Designing a nanobody against a bacterial SRPBCC family protein

The surface that the nanobody covers on its target, a bacterial SRPBCC family protein, is made of a stretch of helix, neighbouring strand residues and a few loop residues.

Target sequence: MATRRLRFESYVEVTPTEAWAWVTSMKGISTEMHPYLRMTAPPGVTGIADLAFEPGMPLFRGRLLLGGVLPVGWTDLTLRELEPGRRFVEESPMSAMRQWRHERRIVEAHAGVDIIDQLDFEPRFGGWLTEAFVRRLFEHRHSVLRRALTPSLGGRASREKPA

Starting nanobody: EVQLVESGGGLVQAGESLRLSCAASGSIPRLNIMGWYRQPPGKQREGVAAILFNLFTFYAESVKGRFAISKANAKNTVYLQMNSLRPEDTAVYYCKVETLDAEYWGQGTQVTVSS

Here is the predicted structure of the unmutated complex.
């Protein structure tokens, strides 16, 4: 099986610190993936950058729920590289993938940042369909980034209360 | 074992429509992928459309907006509605059912689109 490679980029008008805090939070990650995929996390985990980092050491095992409801596997969420505020490389063992590498970079640009995702993965099954799903998921994730990370939405959205 | 029977192929003029059907026999686990592939003359088989786990539909770029895949779960039948057909859509169309353990192919149905 050949490695599949995809790249996505979005410009957002927020500071690098604001972007980093959102993209590494479990709330941000879950919002980006909804409704296509849900990843569970242990109780008390609020972000991946807040956990003790050791390259290649799994942060936690999450369940993956397709459409938020259908259990389709697990992932051992693992960071290979971490540059706080700038970049991370996830290389996570997963039930659905023979290989999964996801680099996310935050790069200063004009009045905000570019958020760049680079994916390298090899599906265990499904072939072109798994690639098509990953493409749709990350196209969606990037549309969410552009909606959620704006000067007018970021402050108001982060302060809304349930109930 | 799962057996697949395609139907609905034929000869049509460009711009016309065809609807392919694929009836699956046997017991199919609910975690499945049902889809359509095609093999154009002299080319390798390529994916056309699929339904992933009864949740998401996917299309090749060359057919988006023109083809629609659907499924009648009570009949274990998947359909491919092919609209605005082009000569480039000429191929043998194959139904595929993939489960976690196995994949099954139909024998294929010829679709020929003349200009």
């Amino acid at each position: 099986m050949a490695t599949r490679r995809l790249r996505f980029e979005s410009y957002v008008e927020v500071t690098p610190t604001e972007a980093w805090a959102w993209v590494t939070s479990m709330k941000g990650i879950s919002t980006e993936m909804h409704p296509y995929l849900r990843m569970t996390a242990p109780p008390g985990v609020t972000g991946i950058a807040d956990l003790a980092f050791e390259p290649g050491m799994p942060l936690f095992r999450g369940r993956l729920l397709l459409g938020g409801v259908l259990p389709v596997g697990w992932t051992d969420l693992t960071l290979r590289e971490l540059e706080p505020g700038r970049r991370f490389v996830e290389e996570s063992p997963m039930s659905a993938m023979r290989q999964w590498r996801h680099e996310r970079r935050i790069v200063e640009a004009h009045a905000g940042v570019d958020i760049i995702d680079q994916l390298d993965f090899e599906p265990r099954f499904g072939g072109w369909l798994t690639e098509a799903f990953v493409r749709r998921l990350f196209e969606h994730r990037h549309s969410v980034l552009r909606r959620a990370l704006t000067p007018s939405l970021g402050g108001r959205a982060s302060r809304e209360k349930p109930a | 074992e799962v057996q697949l029977v395609e139907s609905g192929g034929g000869l049509v003029q460009a711009g016309e429509s065809l609807r392919l059907s694929c009836a699956a026999s046997g017991s199919i686990p609910r975690l499945n992928i049902m889809g359509w592939y095609r093999q154009p003359p002299g080319k390798q088989r390529e994916g056309v459309a699929a339904i992933l786990f009864n949740l998401f539909t996917f299309y090749a770029e060359s057919v988006k907006g023109r083809f629609a895949i659907s499924k009648a779960n009570a009949k274990n039948t998947v359909y491919l509605q092919m609209n605005s057909l082009r000569p480039e859509d000429t191929a043998v169309y194959y139904c595929k059912v993939e489960t976690l353990d196995a994949e099954y192919w139909g024998q294929g149905t010829q679709v020929t689109v003349s200009s």

On the target, W128, L129, A132, F133 and R136 are helical, L66, V69, L70 and P71 lie in strands, and P35, Y36 and G67 lie in loops. Numbering runs sequentially along each chain and follows no antibody scheme. Nothing here is measured in a lab: all structures and effects are computed predictions. Each candidate carries mutations in the nanobody and is compared with the reference, the best design so far.

1. Problem: In the starting design, I33 in CDR1 rests on target F125 and L129, and L55 in CDR2 on target L66 and L70. What does I33K/L55D do? Solution: The pair is predicted to impair binding severely and is dropped. No reliable bound arrangement emerges. Placing charges against nonpolar side chains is probably costly, though either mutation could be responsible.

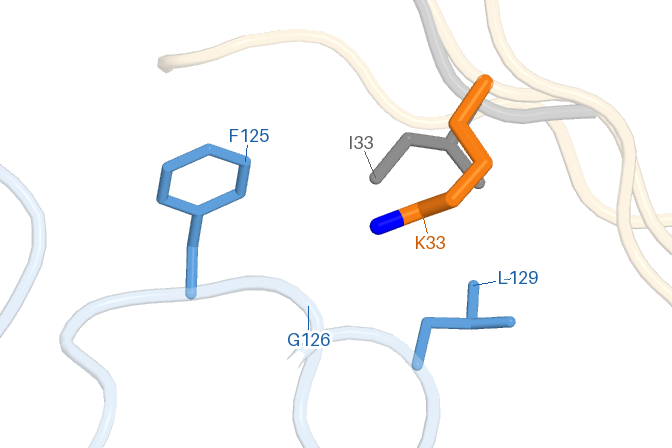
I33K near target F125, G126 and L129, with the old side chain gray, the new one orange and target residues blue, as in all close-ups. In every panel, a dashed line is a polar contact in that particular model; the text goes by what most predictions agree on, which may be fewer bonds.

2. Problem: Nanobody I33 shares target L129 with A50 in CDR2. How does I33P/A50H fare? Solution: This candidate is expected to hurt greatly, and the reference stands. Its placement on the target is uncertain. Proline may distort the backbone, or histidine may crowd the helix, but the two effects cannot be separated.

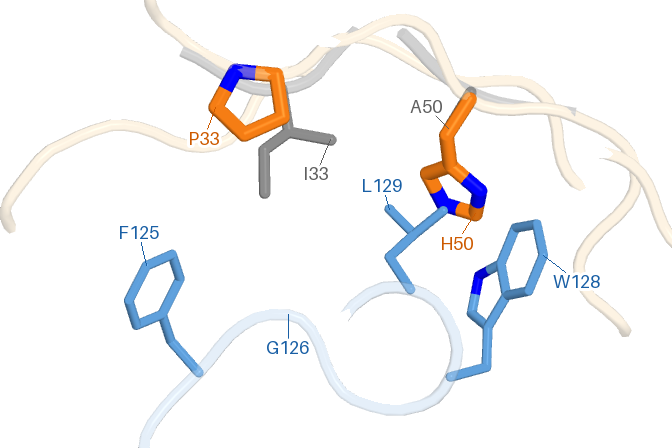
I33P/A50H with target F125, G126, W128 and L129.

3. Problem: A102 in CDR3 has no consistent contact with the target. What follows from A102G? Solution: The predicted effect is negative, so the candidate is set aside. The complex is not modelled with confidence. Glycine makes a backbone more flexible, but the contacts offer no explanation.

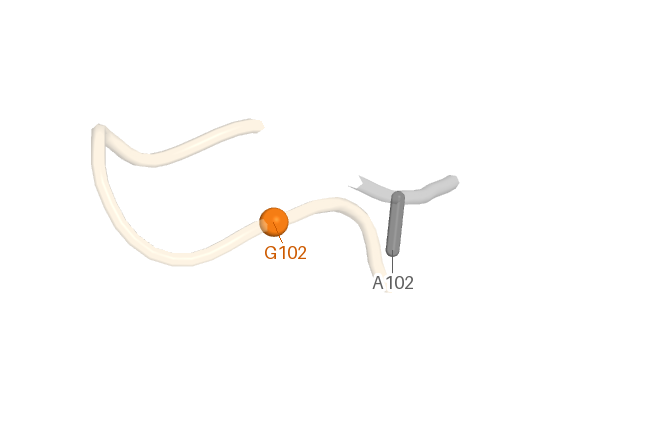
A102G, with no target residue close enough to draw.

4. Problem: F53 in CDR2 lies against target L66, L70, V72 and F125. What happens with the smaller, branched side chain of F53I? Solution: Predicted binding is about the same, and the reference keeps F53. I53 touches only target L66 and L70, and nanobody L55 loses both of them. Meanwhile nanobody R30 reaches target L70 and nanobody L31 reaches target V72, so gains and losses may cancel.

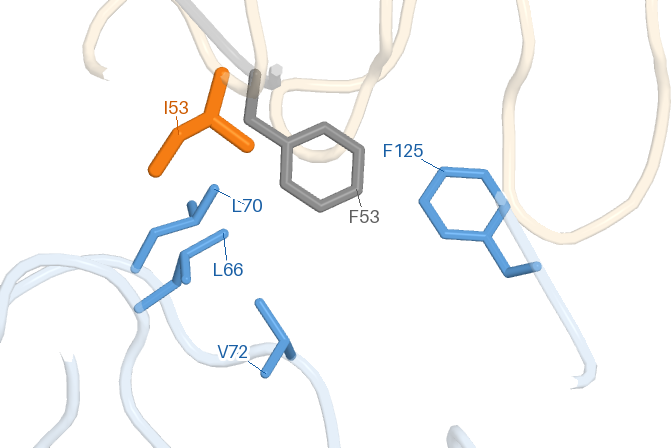
F53I with target L66, L70, V72 and F125.

5. Problem: E98 in CDR3 forms a hydrogen bond to the backbone of target G126. What is the effect of E98M? Solution: It is predicted to improve binding, and this candidate becomes the reference. M98 makes no lasting target contact. Nanobody I33 and F53 also leave target F125, and nanobody L52 leaves target L66. These losses do not explain the gain; perhaps holding a charge beside a nonpolar surface costs more than the hydrogen bond returns.

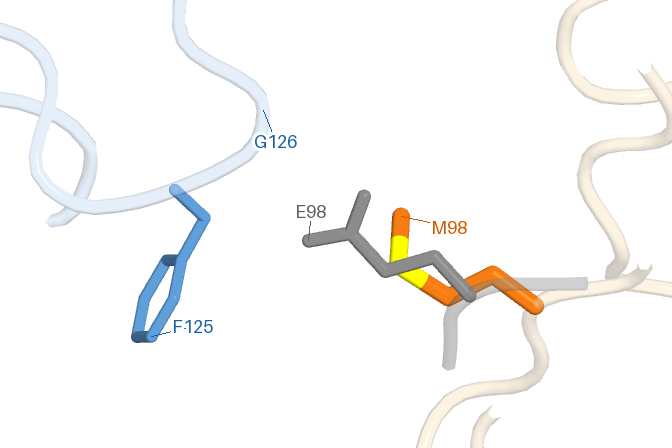
E98M beside target F125 and G126.

6. Problem: F58 in CDR2 sits on the target helix, against L129, A132, F133 and R136. What does the added hydroxyl of F58Y do? Solution: It is expected to reduce affinity sharply, so F58 stays. No dependable model of the complex results. The ring may sit where a hydroxyl finds neither room nor a hydrogen-bond partner.

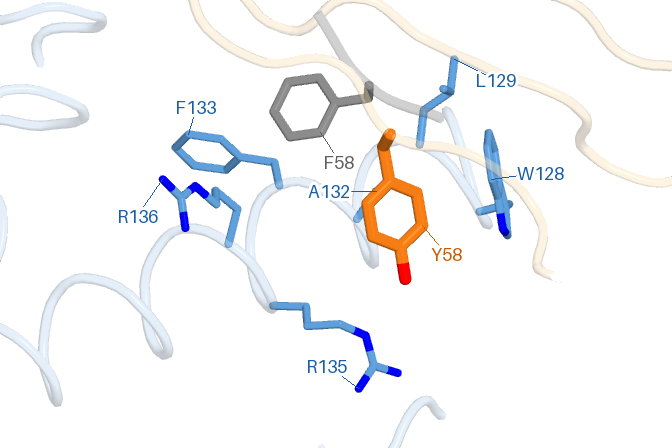
F58Y with target W128, L129, A132, F133, R135 and R136.

7. Problem: In the reference, A50 in CDR2 touches target W128 and L129. How does A50W compare? Solution: The predicted effect is strongly negative, and alanine is retained. The new contacts cannot be assigned with confidence. Where a methyl group already reaches the helix, tryptophan probably cannot fit, a reading also consistent with the histidine in candidate 2.

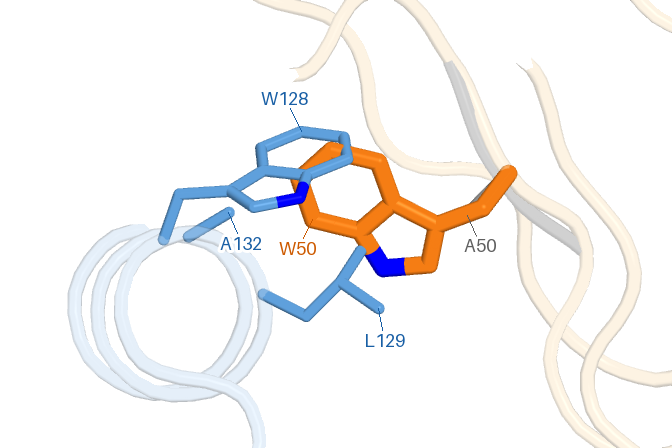
A50W with target W128, L129 and A132.

8. Problem: In CDR2, L55 contacts target L66 and L70, while F56 contacts target Y36, L66, G67 and F133. What comes of L55V/F56P? Solution: Together they are expected to hurt badly, and neither is kept. The nanobody finds no convincing position on the target. Both side chains shrink and proline restricts the backbone, so lost packing or a reshaped loop could be the cause.

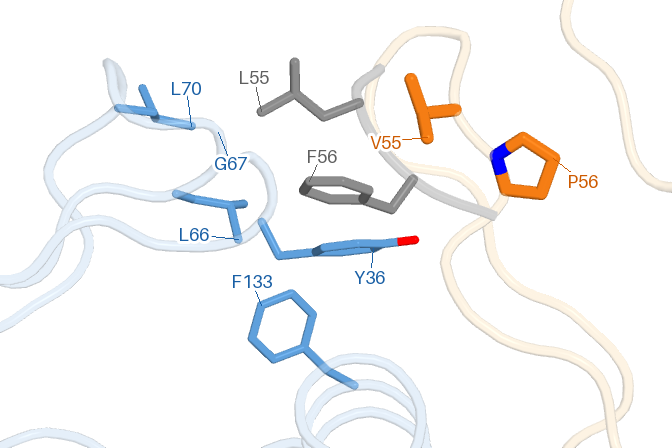
L55V/F56P with target Y36, L66, G67, L70 and F133.

9. Problem: The ring of nanobody F56 links target loop residues Y36 and G67 with L66 and F133. What if F56L replaces it with an aliphatic group? Solution: The mutation is predicted to impair binding and is not adopted. L56 holds on to target L66 and F133 but misses Y36 and G67. Leucine seems to suit the nonpolar surface while lacking the reach of the ring.

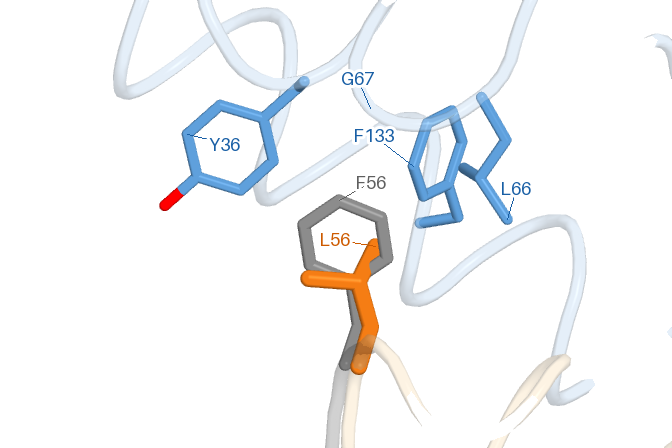
F56L with target Y36, L66, G67 and F133.

10. Problem: F56Y adds a hydroxyl to the nanobody ring that meets those same four target residues. How does it fare? Solution: A large drop in affinity is expected, and F56 remains. With no trustworthy bound structure, the reason is a guess: the polar tip may clash or be buried without a partner. Taken with leucine, this suggests that both shape and polarity matter here.

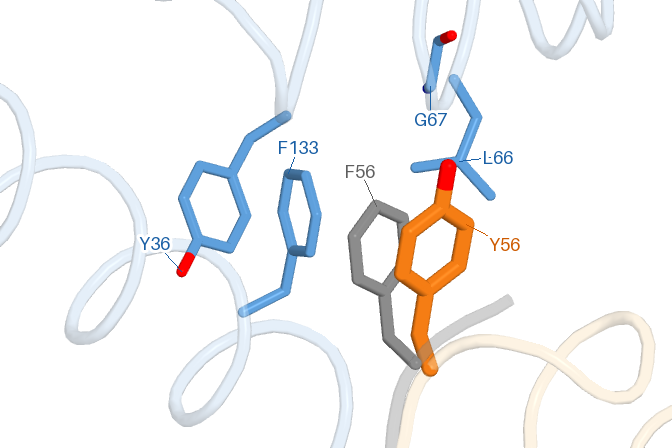
F56Y with target Y36, L66, G67 and F133.

11. Problem: I33 in CDR1 now only grazes target L129. What does swapping it for its isomer, in I33L, do? Solution: The swap is predicted to impair binding greatly, so I33 stays. The binding geometry is left unresolved, and so light a contact does not account for the result. Isoleucine's branch next to the backbone may help shape the nanobody's own binding face.

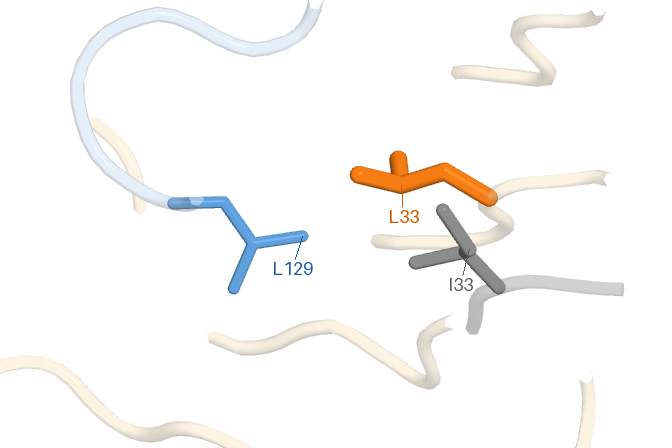
I33L beside target L129.

12. Problem: With E98M in place, nanobody F53 touches just L66 and L70 on the target. What does F53I do in this setting? Solution: It is expected to enhance affinity greatly and joins E98M in the reference. I53 keeps both leucine contacts. Nanobody L31, L52 and L100 gain target V69, L66 and L70 respectively, while nanobody F56 loses target F133. The smaller side chain may let its neighbours settle onto the strands. Unlike in candidate 4, the ring has no contacts with target V72 or F125 to give up, which may explain the difference.

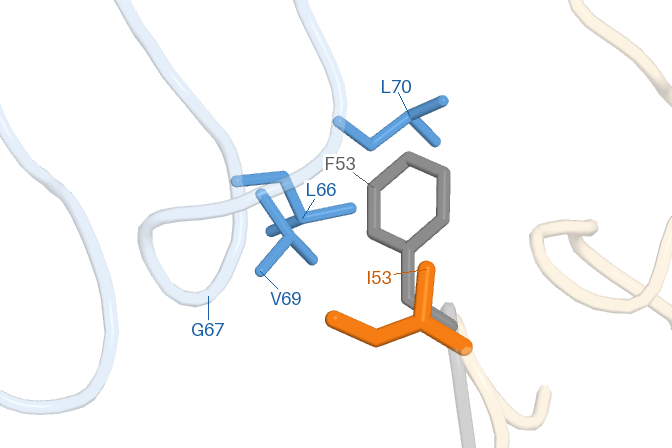
F53I with target L66, G67, V69 and L70.

13. Problem: L52 in CDR2 spans target L66 on a strand and L129 on the helix. What is the effect of L52N? Solution: It is expected to hurt severely, and leucine is kept. The nanobody is modelled in a different orientation, with its N52 hydrogen-bonded to target D76. An amide probably cannot replace the nonpolar bridge between two leucines, and a new hydrogen bond need not mean a better interface.

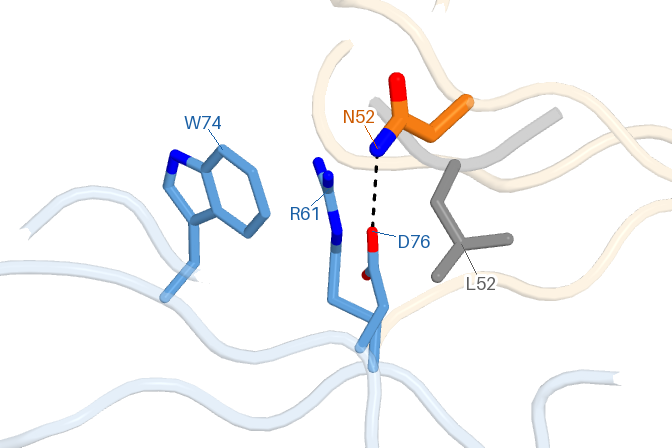
L52N with target R61, W74 and D76.

14. Problem: Neither P29 in CDR1 nor A102 in CDR3 touches the target consistently. How does P29S/A102G compare with the reference? Solution: The predicted effect is positive, and both mutations are carried forward. Neither new residue makes a steady contact, so the interface gives no explanation, though loop flexibility may play a part. A102G alone is expected to hurt in candidate 3, but the background differs, so neither mutation can take the credit.

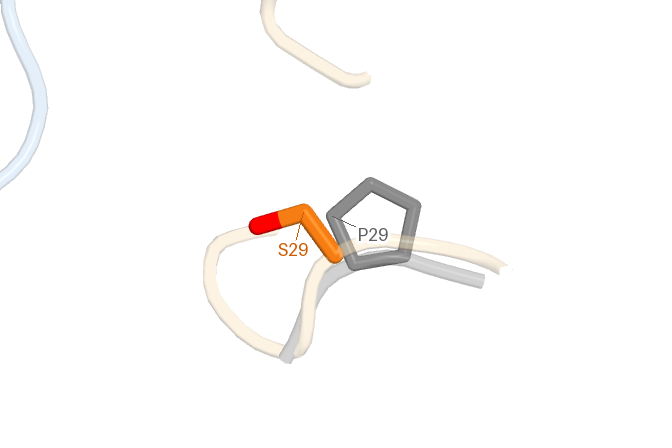
P29S, with no target residue close enough to draw.

15. Problem: L31 in CDR1 brushes target V69 and L70, and the backbone of T57 in CDR2 hydrogen-bonds to target R136. What does L31E/T57E do? Solution: The pair is expected to reduce affinity substantially and is discarded. Nanobody E31 touches target V69, and E57 keeps the backbone bond without forming a salt bridge. Nanobody I53 gains target G67, but nanobody F56 loses target L66 and G67. One or both charges may disturb the packing along the strands.

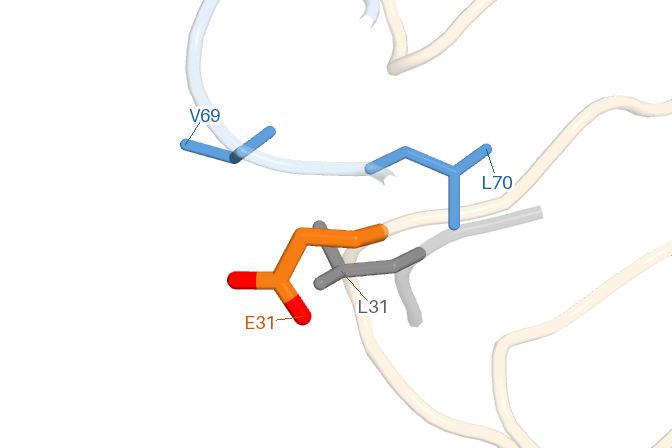
L31E beside target V69 and L70.

16. Problem: Nanobody F58 now covers target W128, L129, A132, F133 and R136. What follows from F58E? Solution: The predicted effect is strongly negative, and the reference is unchanged. E58 forms a salt bridge with target R136 and still touches L129 and A132, but loses W128 and F133. Nanobody L52 also parts from target L129 and F133. The charge pair apparently cannot repay the lost nonpolar packing.

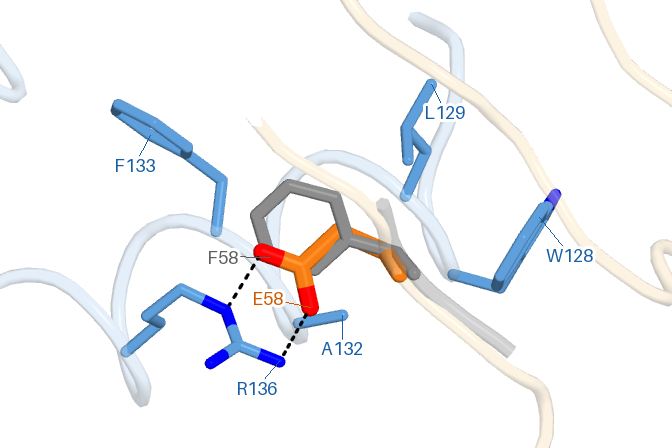
F58E with target W128, L129, A132, F133 and R136.

The best design overall is candidate 14, which carries P29S/F53I/E98M/A102G. It is predicted to bind far better than the starting nanobody, and its interface is modelled with confidence.

Final nanobody: EVQLVESGGGLVQAGESLRLSCAASGSISRLNIMGWYRQPPGKQREGVAAILINLFTFYAESVKGRFAISKANAKNTVYLQMNSLRPEDTAVYYCKVMTLDGEYWGQGTQVTVSS

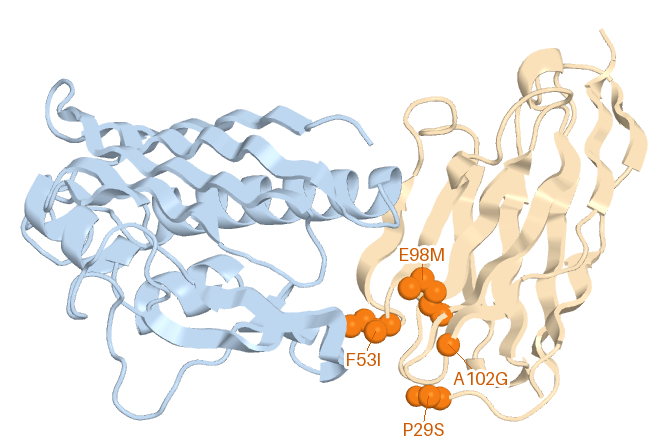
The final complex, with the target pale blue, the nanobody pale orange and the side chains that differ from the start as orange spheres.

For this target, the predictions favor a closely fitted, nonpolar face built mainly from CDR2. Against the target helix, they favor a small alanine at nanobody position 50 and phenylalanine at 58, with the backbone at 57 hydrogen-bonded to target R136. Leucine at nanobody position 52 bridges helix and strand, and phenylalanine at 56 reaches target Y36, L66 and G67. Isoleucines at nanobody positions 33 and 53 cover target L66 and L70, and nanobody L100 joins them on L70. Methionine is preferred to glutamate at 98, and the advantage of isoleucine at 53 appears only once that change is made.

The predictions argue against tyrosine at nanobody position 56 or 58, leucine at 33 or 56, a bulky residue at 50, and trading the nonpolar side chain at 52 or 58 for a polar one, even when it offers a hydrogen bond or a salt bridge.